# Shaping a minibinder against a carboxypeptidase regulatory-like domain

Our target is a carboxypeptidase regulatory-like domain-containing protein, and the sequence we use may be just one domain of it.

Here is the target: MGVFMSGEISIYGKIQGYDQKPIFMVQVSIWREDNFGPQYEADRTYTSEDGTYRLSVPSGTPITLRFDTHWSLTNSTEWHPSVVANIEAGHDVVFNRYLMHVGTTEGVMAEIDALAAYQFCAVWTARQTDRESARKYAESTVSRLSQMKISLPELDEFRTKLIDFFKGQAESS

And here is our starting binder, 65 residues long: MRSLFDSGSYDEFLEYLKKNWRVFKGVRRAVYGDYSSSVYSSSGSSSNYSDEEITKIFRKELKKA

Computed backbone of the complex, before any changes:
Amino acid sequence: MGVFMSGEISIYGKIQGYDQKPIFMVQVSIWREDNFGPQYEADRTYTSEDGTYRLSVPSGTPITLRFDTHWSLTNSTEWHPSVVANIEAGHDVVFNRYLMHVGTTEGVMAEIDALAAYQFCAVWTARQTDRESARKYAESTVSRLSQMKISLPELDEFRTKLIDFFKGQAESS
Amino acid sequence: MRSLFDSGSYDEFLEYLKKNWRVFKGVRRAVYGDYSSSVYSSSGSSSNYSDEEITKIFRKELKKA
């Protein structure tokens, strides 16, 4: 028996608000991307009451992590999503995240990071074949984007276009 | 109501998203470096950049796109 290639690795961490309180039931999902963004969701889990999560992924596999709410949960409109792209690790890694509470801002970079995550979500929503789930996600996301605080007109323009897009998705079949 | 037959406006929105994706990646690279396995904001991360500096970087990247 020769040397085995690395098998699976763990990705784990703690998800908190900027008030440093753990966030229960954040969906943490693993994605494969193509040139347009999310192509395929490989796995998902939800944070425990202490905000912790753990996922397994094949070693050395390029992935994107998405931290978001799920439309069916009571927290579905409370948190802006976050995305960490282009992870490729050969060993266990820790990814902790602060999520921005809807209706607050933690500065221009936090706004950009949230909008980038919403863009990731928009591309997936457009591509998803489960249209009922897409419509429900879009409804909750219109709520979050409508309450989002934005410091710059260029970012507010993008927020407005995302609102229009998700409204269309919420009304589509 | 929106016309489901107007695929042209939908394609235009997708191109807009691709442009913005490049801008957001450019800003992140400028602020956090070329960081393909980054945990740059995982636990209270902060940049050495003020909001004013980040705004300048963002507007520079926006002009490139």

The site on the target has a helical face, including M109, I112, Q119, L155 and F158, and a strand region including E33, V94 and F95. The binder brings two helices and a connecting loop. Every structure and binding effect we discuss is computed, and none has been tested experimentally.

Each candidate mutates the binder and is compared with the parent, the best design so far.

## 1. Y16L, F24M, R59Y, L62Y

Our predicted verdict on Y16L, F24M, R59Y and L62Y: binding worsens. Positions 16, 24 and 62 keep their partners, with M24 lying against target I112, L115, A116 and F158. Y59 trades a salt bridge to target E154 for a hydrogen bond. Losing that charge pair and the F24 ring may both matter.

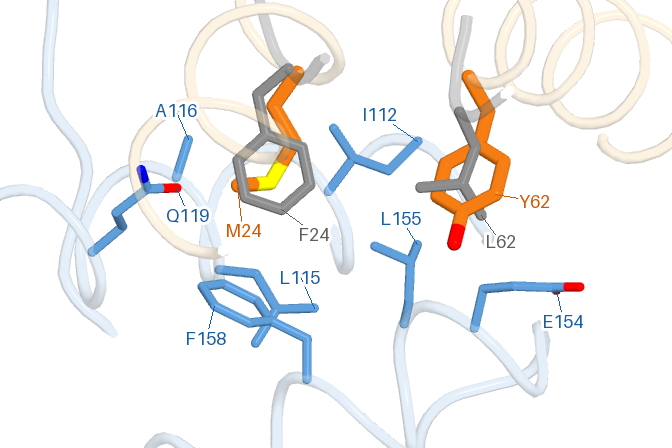
F24M and L62Y are shown near target I112, F158 and E154, with old side chains gray, new ones orange and target residues blue. The close-ups each come from a single predicted structure, whose polar contacts are dashed; the description keeps to bonds found in a majority of the models.

## 2. V39L

Next comes V39L, which we predict is neutral for binding. In the binder's loop, valine rests against target F95, while the longer leucine only grazes V94 and F95. That contact seems to matter little, and we keep the parent.

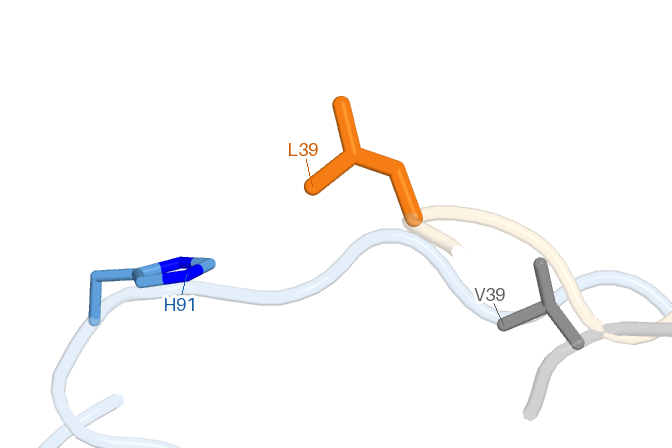
V39L appears near target H91, with the old binder laid onto the new pose.

## 3. S38M, G44D, D51H, F58E

Given S38M, G44D, D51H and F58E, the binder is expected to bind far worse, and it has no reliable placement. In the parent, loop positions 38 and 44 make no lasting contact. On the second helix, D51 hydrogen-bonds to the backbone of target V108, and F58 sits among target I112, L152, E154 and L155. A glutamate in that largely greasy, already acidic patch is a plausible culprit.

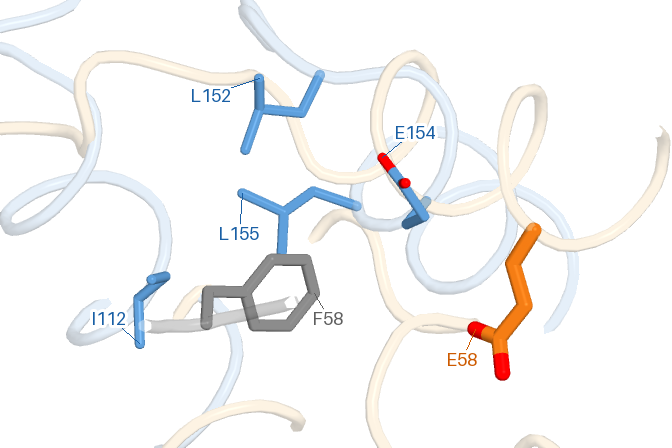
F58E is drawn beside target I112, L152, E154 and L155, using the earlier design's pose.

## 4. F24I, V39L, G44L, D51I

With F24I, V39L, G44L and D51I, predicted affinity turns out far lower, and the pose is uncertain. V39L was harmless alone and G44 had no regular partner. Suspicion falls on removing the F24 ring from the target's hydrophobic face, and on I51, whose side chain cannot hydrogen-bond to target V108.

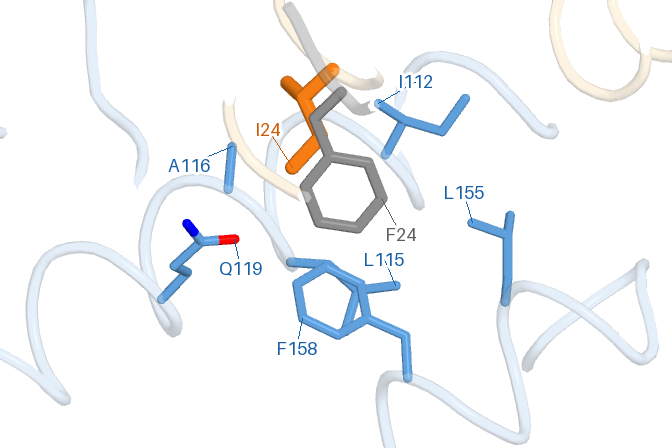
F24I is shown with target I112, L115, A116 and F158.

## 5. R2D, W21Y, D51E, L62M

Together, R2D, W21Y, D51E and L62M weaken predicted binding. Position 2 stays off the interface, and E51 preserves the hydrogen bond to target V108. But the smaller Y21 keeps target Q119 while losing A116 and F120, and M62 leaves target E154. Reduced packing may explain the decline.

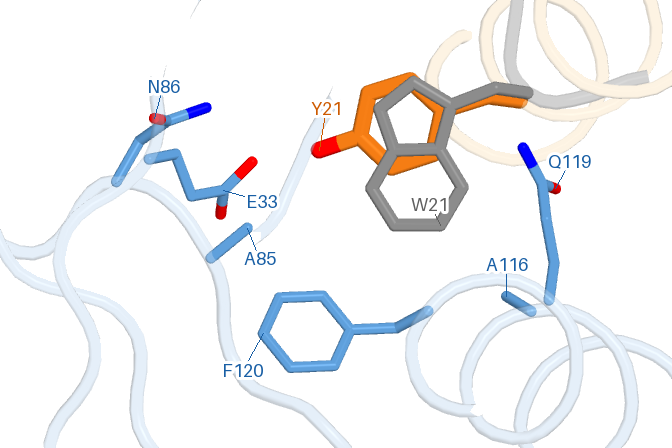
W21Y is shown with target A116, Q119 and F120.

## 6. Y32E

Y32E is likely a wash. The tyrosine, on the first helix, leans on target M109, whereas glutamate only brushes M109 and R97. New hydrogen bonds, from binder R28 and Y40 to the target backbone at V83 and N96 respectively, may compensate. The parent stays.

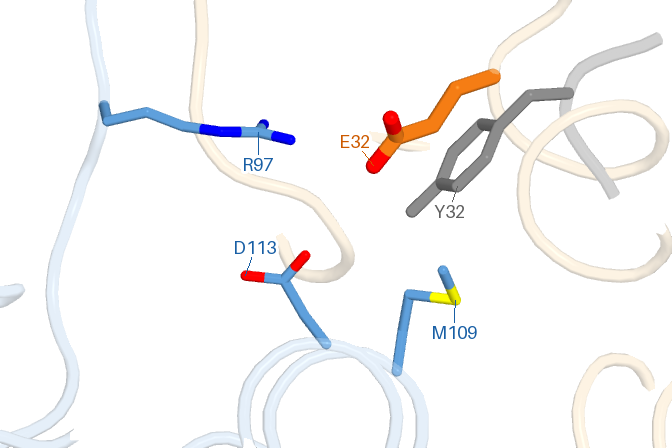
Y32E is shown with target R97, M109 and D113.

## 7. G44A, N48G, T55S, F58L

For G44A, N48G, T55S and F58L, the computed verdict is worse binding. A44 picks up target M109, position 48 remains free, and S55 retains target L152. L58 holds target I112 and L155 but loses L152 and E154, while binder L17 slips off target F158. Thinner packing could be responsible, though we cannot blame one mutation.

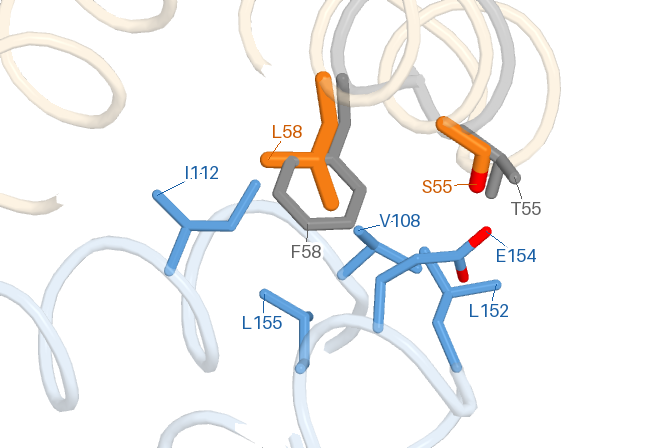
F58L and T55S are shown with target V108, I112, L152 and L155.

## 8. L17F

Now take L17F, predicted to be neutral. On the first helix, leucine contacts target Q119 and F158. Phenylalanine keeps Q119 and reaches A122, L162 and F165, but gives up F158 and a backbone hydrogen bond to Q119. The exchange looks even, so leucine stays.

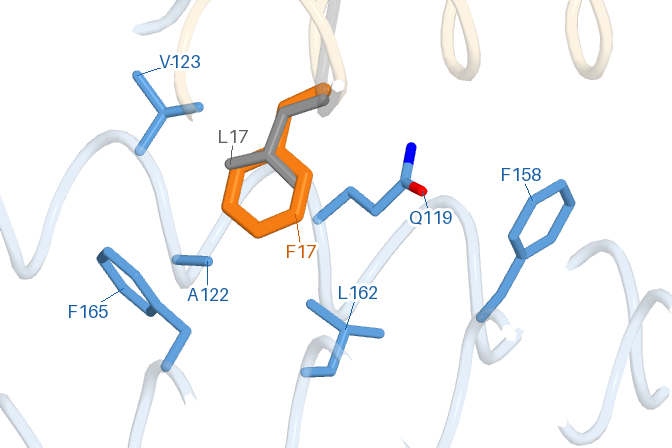
L17F is shown with target Q119, A122, L162 and F165.

## 9. L17S, F24E, S36Q, D51W

If we introduce L17S, F24E, S36Q and D51W, the binder will likely bind much worse, with no trustworthy pose. S36 only skimmed target N86, but L17 and F24 both covered target F158, and D51 bonded to target V108. Putting serine and a charge against a hydrophobic surface probably costs heavily, since polar groups shed water there with little in return.

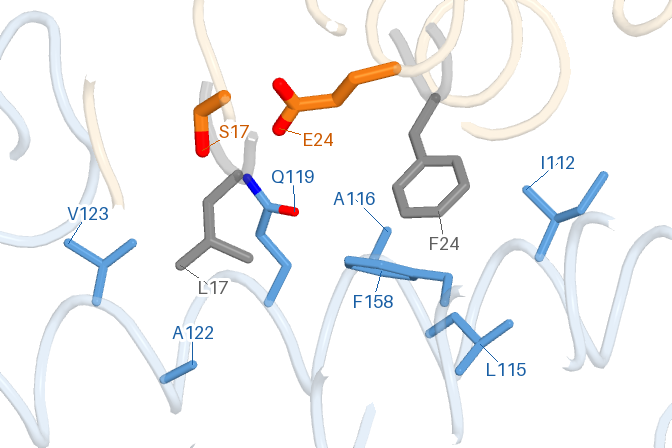
F24E and L17S are laid onto the earlier design's pose near target I112, Q119 and F158.

## 10. F58R

After F58R, computed affinity is far lower, and no dependable pose emerges. Here a single mutation is responsible. Arginine could in principle pair with target E154, but the ring it replaces also covers I112, L152 and L155. We infer that this patch tolerates a charged side chain poorly.

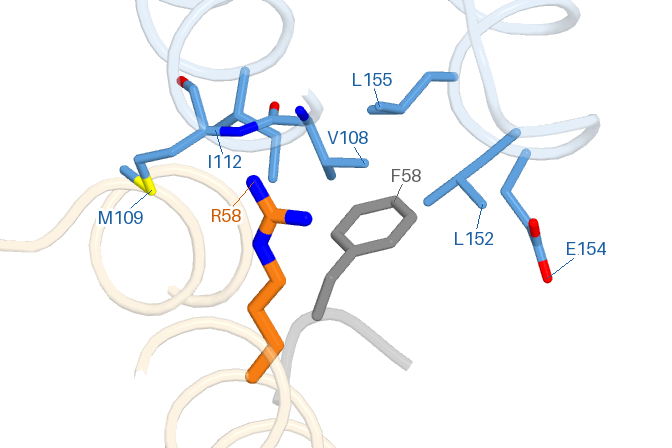
F58R is laid onto the earlier design's pose beside target I112, L152, E154 and L155.

## 11. W21K, R28Q, S43P, G44P

The combination W21K, R28Q, S43P and G44P strengthens predicted binding. K21 gives up tryptophan's contacts with target A116 and F120, keeps Q119, and gains a salt bridge to E33 and a hydrogen bond to the D34 backbone. Q28 turns arginine's glancing contacts into a hydrogen bond with target D113, and binder V27 gains target I112. The prolines hardly engage the target but may stiffen the loop. We cannot divide the credit, and all four mutations enter the new parent.

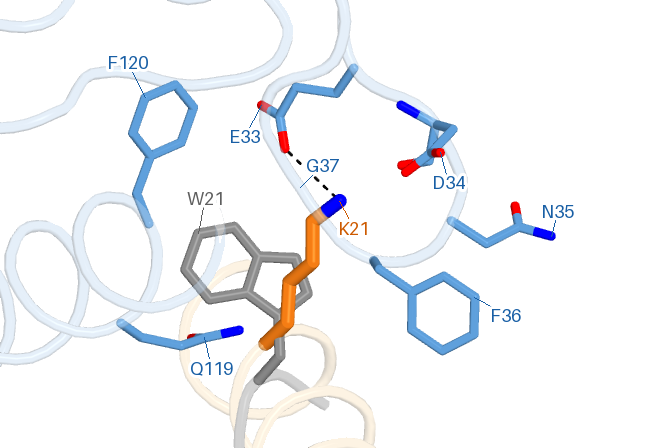
W21K is shown with target E33, D34, Q119 and F120.

## 12. S38N

With S38N, our forecast is steady binding. In this parent's loop, S38 makes a backbone-to-backbone hydrogen bond with target V94. Asparagine instead touches and hydrogen-bonds to target H91. One polar link apparently substitutes for another, and we keep serine.

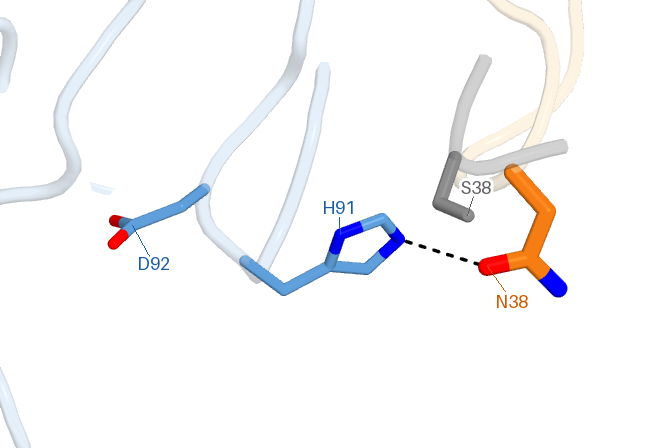
S38N is shown with target H91 and D92.

## 13. F5I, L17Q, Y32F, L62E

The change here is F5I, L17Q, Y32F and L62E, predicted to be strongly destabilizing, leaving the pose unresolved. In the parent, F5 touches target Q169 and S172. Q17 brings a polar group toward target F158, F32 lacks the hydroxyl that bonds to target D113, and E62 could repel target E154. Any of these might contribute.

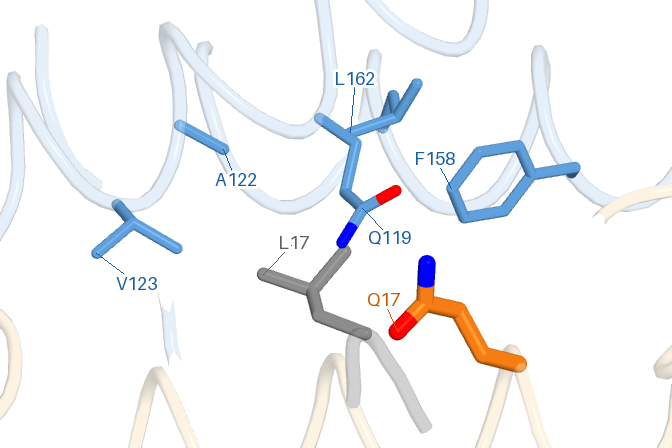
L17Q is laid onto the earlier design's pose near target Q119, A122, V123 and F158.

## 14. E15D, K21Q, P44M, F58H

Given E15D, K21Q, P44M and F58H, the binder will likely bind about the same, so the parent stays. Positions 15 and 44 make little contact either way. Q21 loses the links to target E33 and D34, but binder K25 takes over the E33 salt bridge. H58 retains target I112, E154 and L155, suggesting that another flat, mostly uncharged ring can serve.

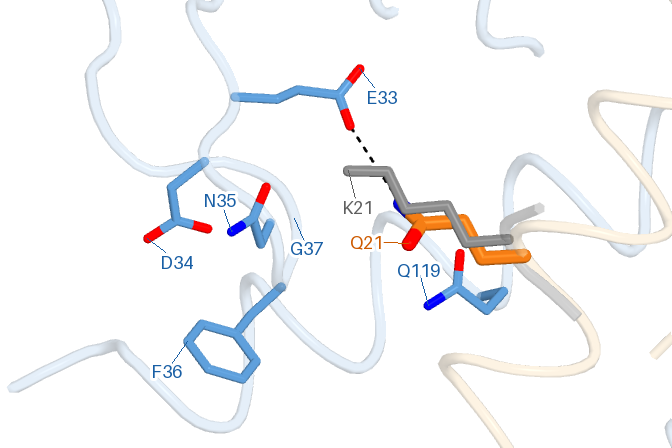
K21Q is shown with target E33, D34 and Q119.

## 15. L4I, S36P, D51I, L62I

Following L4I, S36P, D51I and L62I, modelled affinity is far lower, and the binder shifts. Position 4 stays free, P36 loses a backbone hydrogen bond to target H91, and I62 leaves target E154. I51 touches target V108 without hydrogen-bonding to it. Binder Y32 also loses its bond to target D113, and F58 loses target I112. New bonds to target Q119 and R97 apparently cannot compensate.

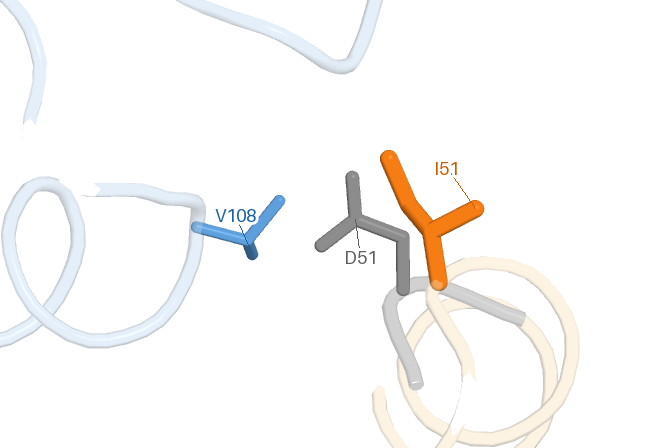
D51I appears beside target V108, with the old binder laid onto the new pose.

## 16. N20W

N20W strengthens binding in the prediction. On the first helix, asparagine touches only target F158. Tryptophan spans both F158 and L155, and binder F24 now reaches L155 too. The large ring probably buries more of this hydrophobic surface. This candidate becomes the parent.

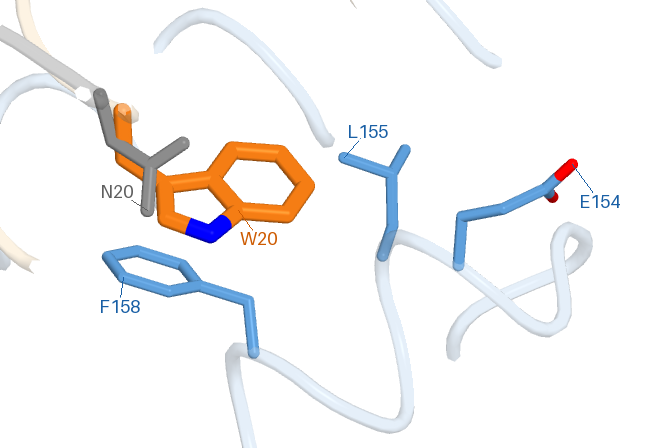
N20W is shown with target E154, L155 and F158.

## 17. K21W, S41T, P43S, F58L

K21W, S41T, P43S and F58L likely amount to no real change, and the parent stands. W21 exchanges the salt bridge to target E33 for broad packing that includes target F36, A116 and F120. T41 hydrogen-bonds to target N96, while S43 keeps only target Y98. L58 again loses target L152 and E154, and binder L17 loses target Q119 and A122. Gains and losses seem to cancel.

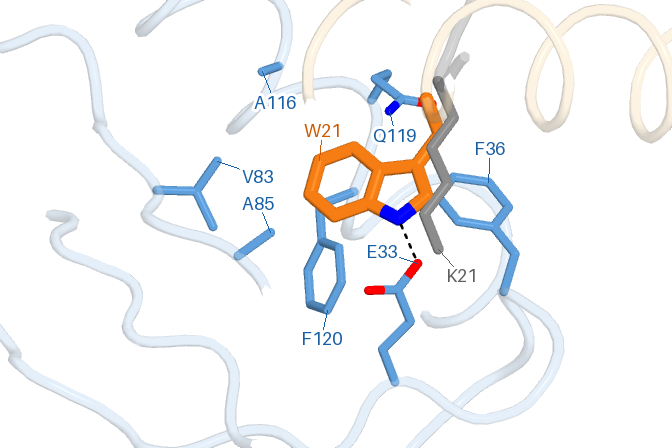
K21W is shown with target E33, F36, A116 and F120.

## 18. W20T, Y32M, Y40M, P44Y

On W20T, Y32M, Y40M and P44Y, the predicted verdict is that binding worsens. T20 loses target L155, and M32 lets go of target M109 and D113. M40 preserves the backbone bond to target V94 and the contact with F95. Y44 reaches widely, even hydrogen-bonding to target D113, but this seems insufficient to replace the rings at 20 and 32.

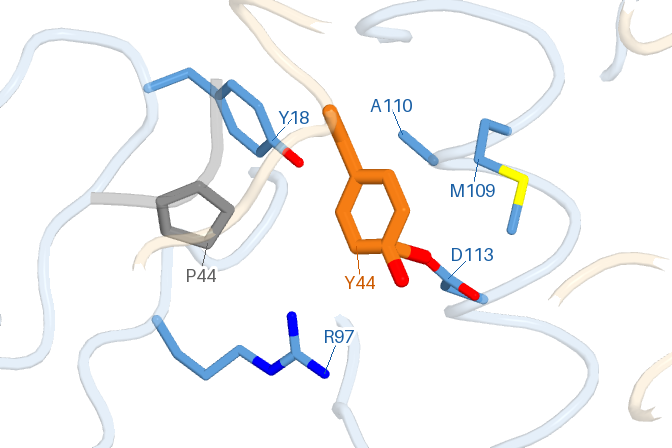
P44Y appears near target Y18, R97, M109 and D113, with the old binder laid onto the new pose.

## 19. L17A, K21R, V27L, S41A

We compute L17A, K21R, V27L and S41A to be destabilizing for binding. R21 keeps the salt bridge to target E33, L27 keeps target M109 and I112, and A41 gains a backbone bond to target V94. The clear loss is at A17, which no longer reaches target A122, V123 or F158 and drops its backbone bond to Q119. That is our likeliest explanation.

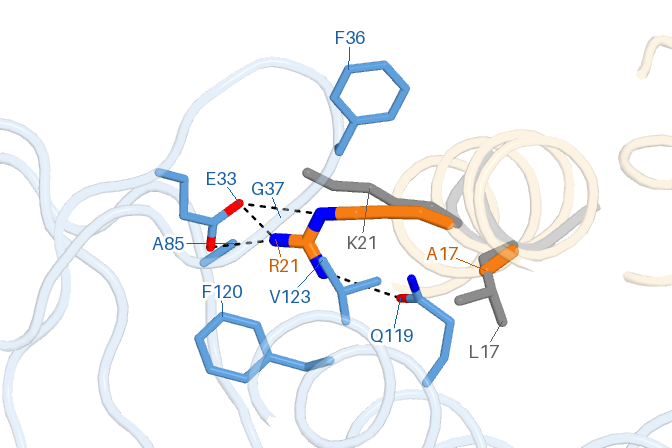
K21R and L17A are shown with target E33, Q119 and V123.

## What this target wants

The best design is candidate 16, carrying N20W, W21K, R28Q, S43P and G44P. It is predicted to bind far better than the start, with a confidently modelled interface.

Here is its sequence: MRSLFDSGSYDEFLEYLKKWKRVFKGVQRAVYGDYSSSVYSSPPSSSNYSDEEITKIFRKELKKA

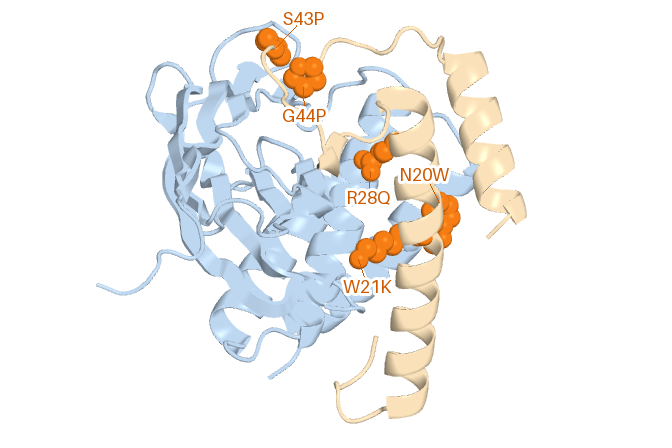
The final complex shows the target in pale blue, the binder in pale orange and the side chains changed from the start as orange spheres.

The predictions favor large hydrophobic side chains against the target's helices: leucine or phenylalanine at binder position 17, tryptophan at 20 and phenylalanine at 24, together covering target I112, L115, L155 and F158. Binder position 58 suits phenylalanine, though histidine and leucine can be tolerated alongside other mutations.

Around that core, the favored design places polar partners: binder K21 with target E33, Q28 and Y32 with target D113, and R59 with target E154. Position 21 is flexible, since glutamine and tryptophan also appear in neutral candidates. Binder D51 bonds to the backbone of target V108, and every candidate replacing it fares worse, although none changes it alone. The loop, which meets target V94 and F95, accepts modest substitutions.

Above all, the predictions argue against a charge at binder position 58. More tentatively, they advise against small or polar residues at 17, losing the ring at 24, and removing the hydrogen-bonding side chain at 51.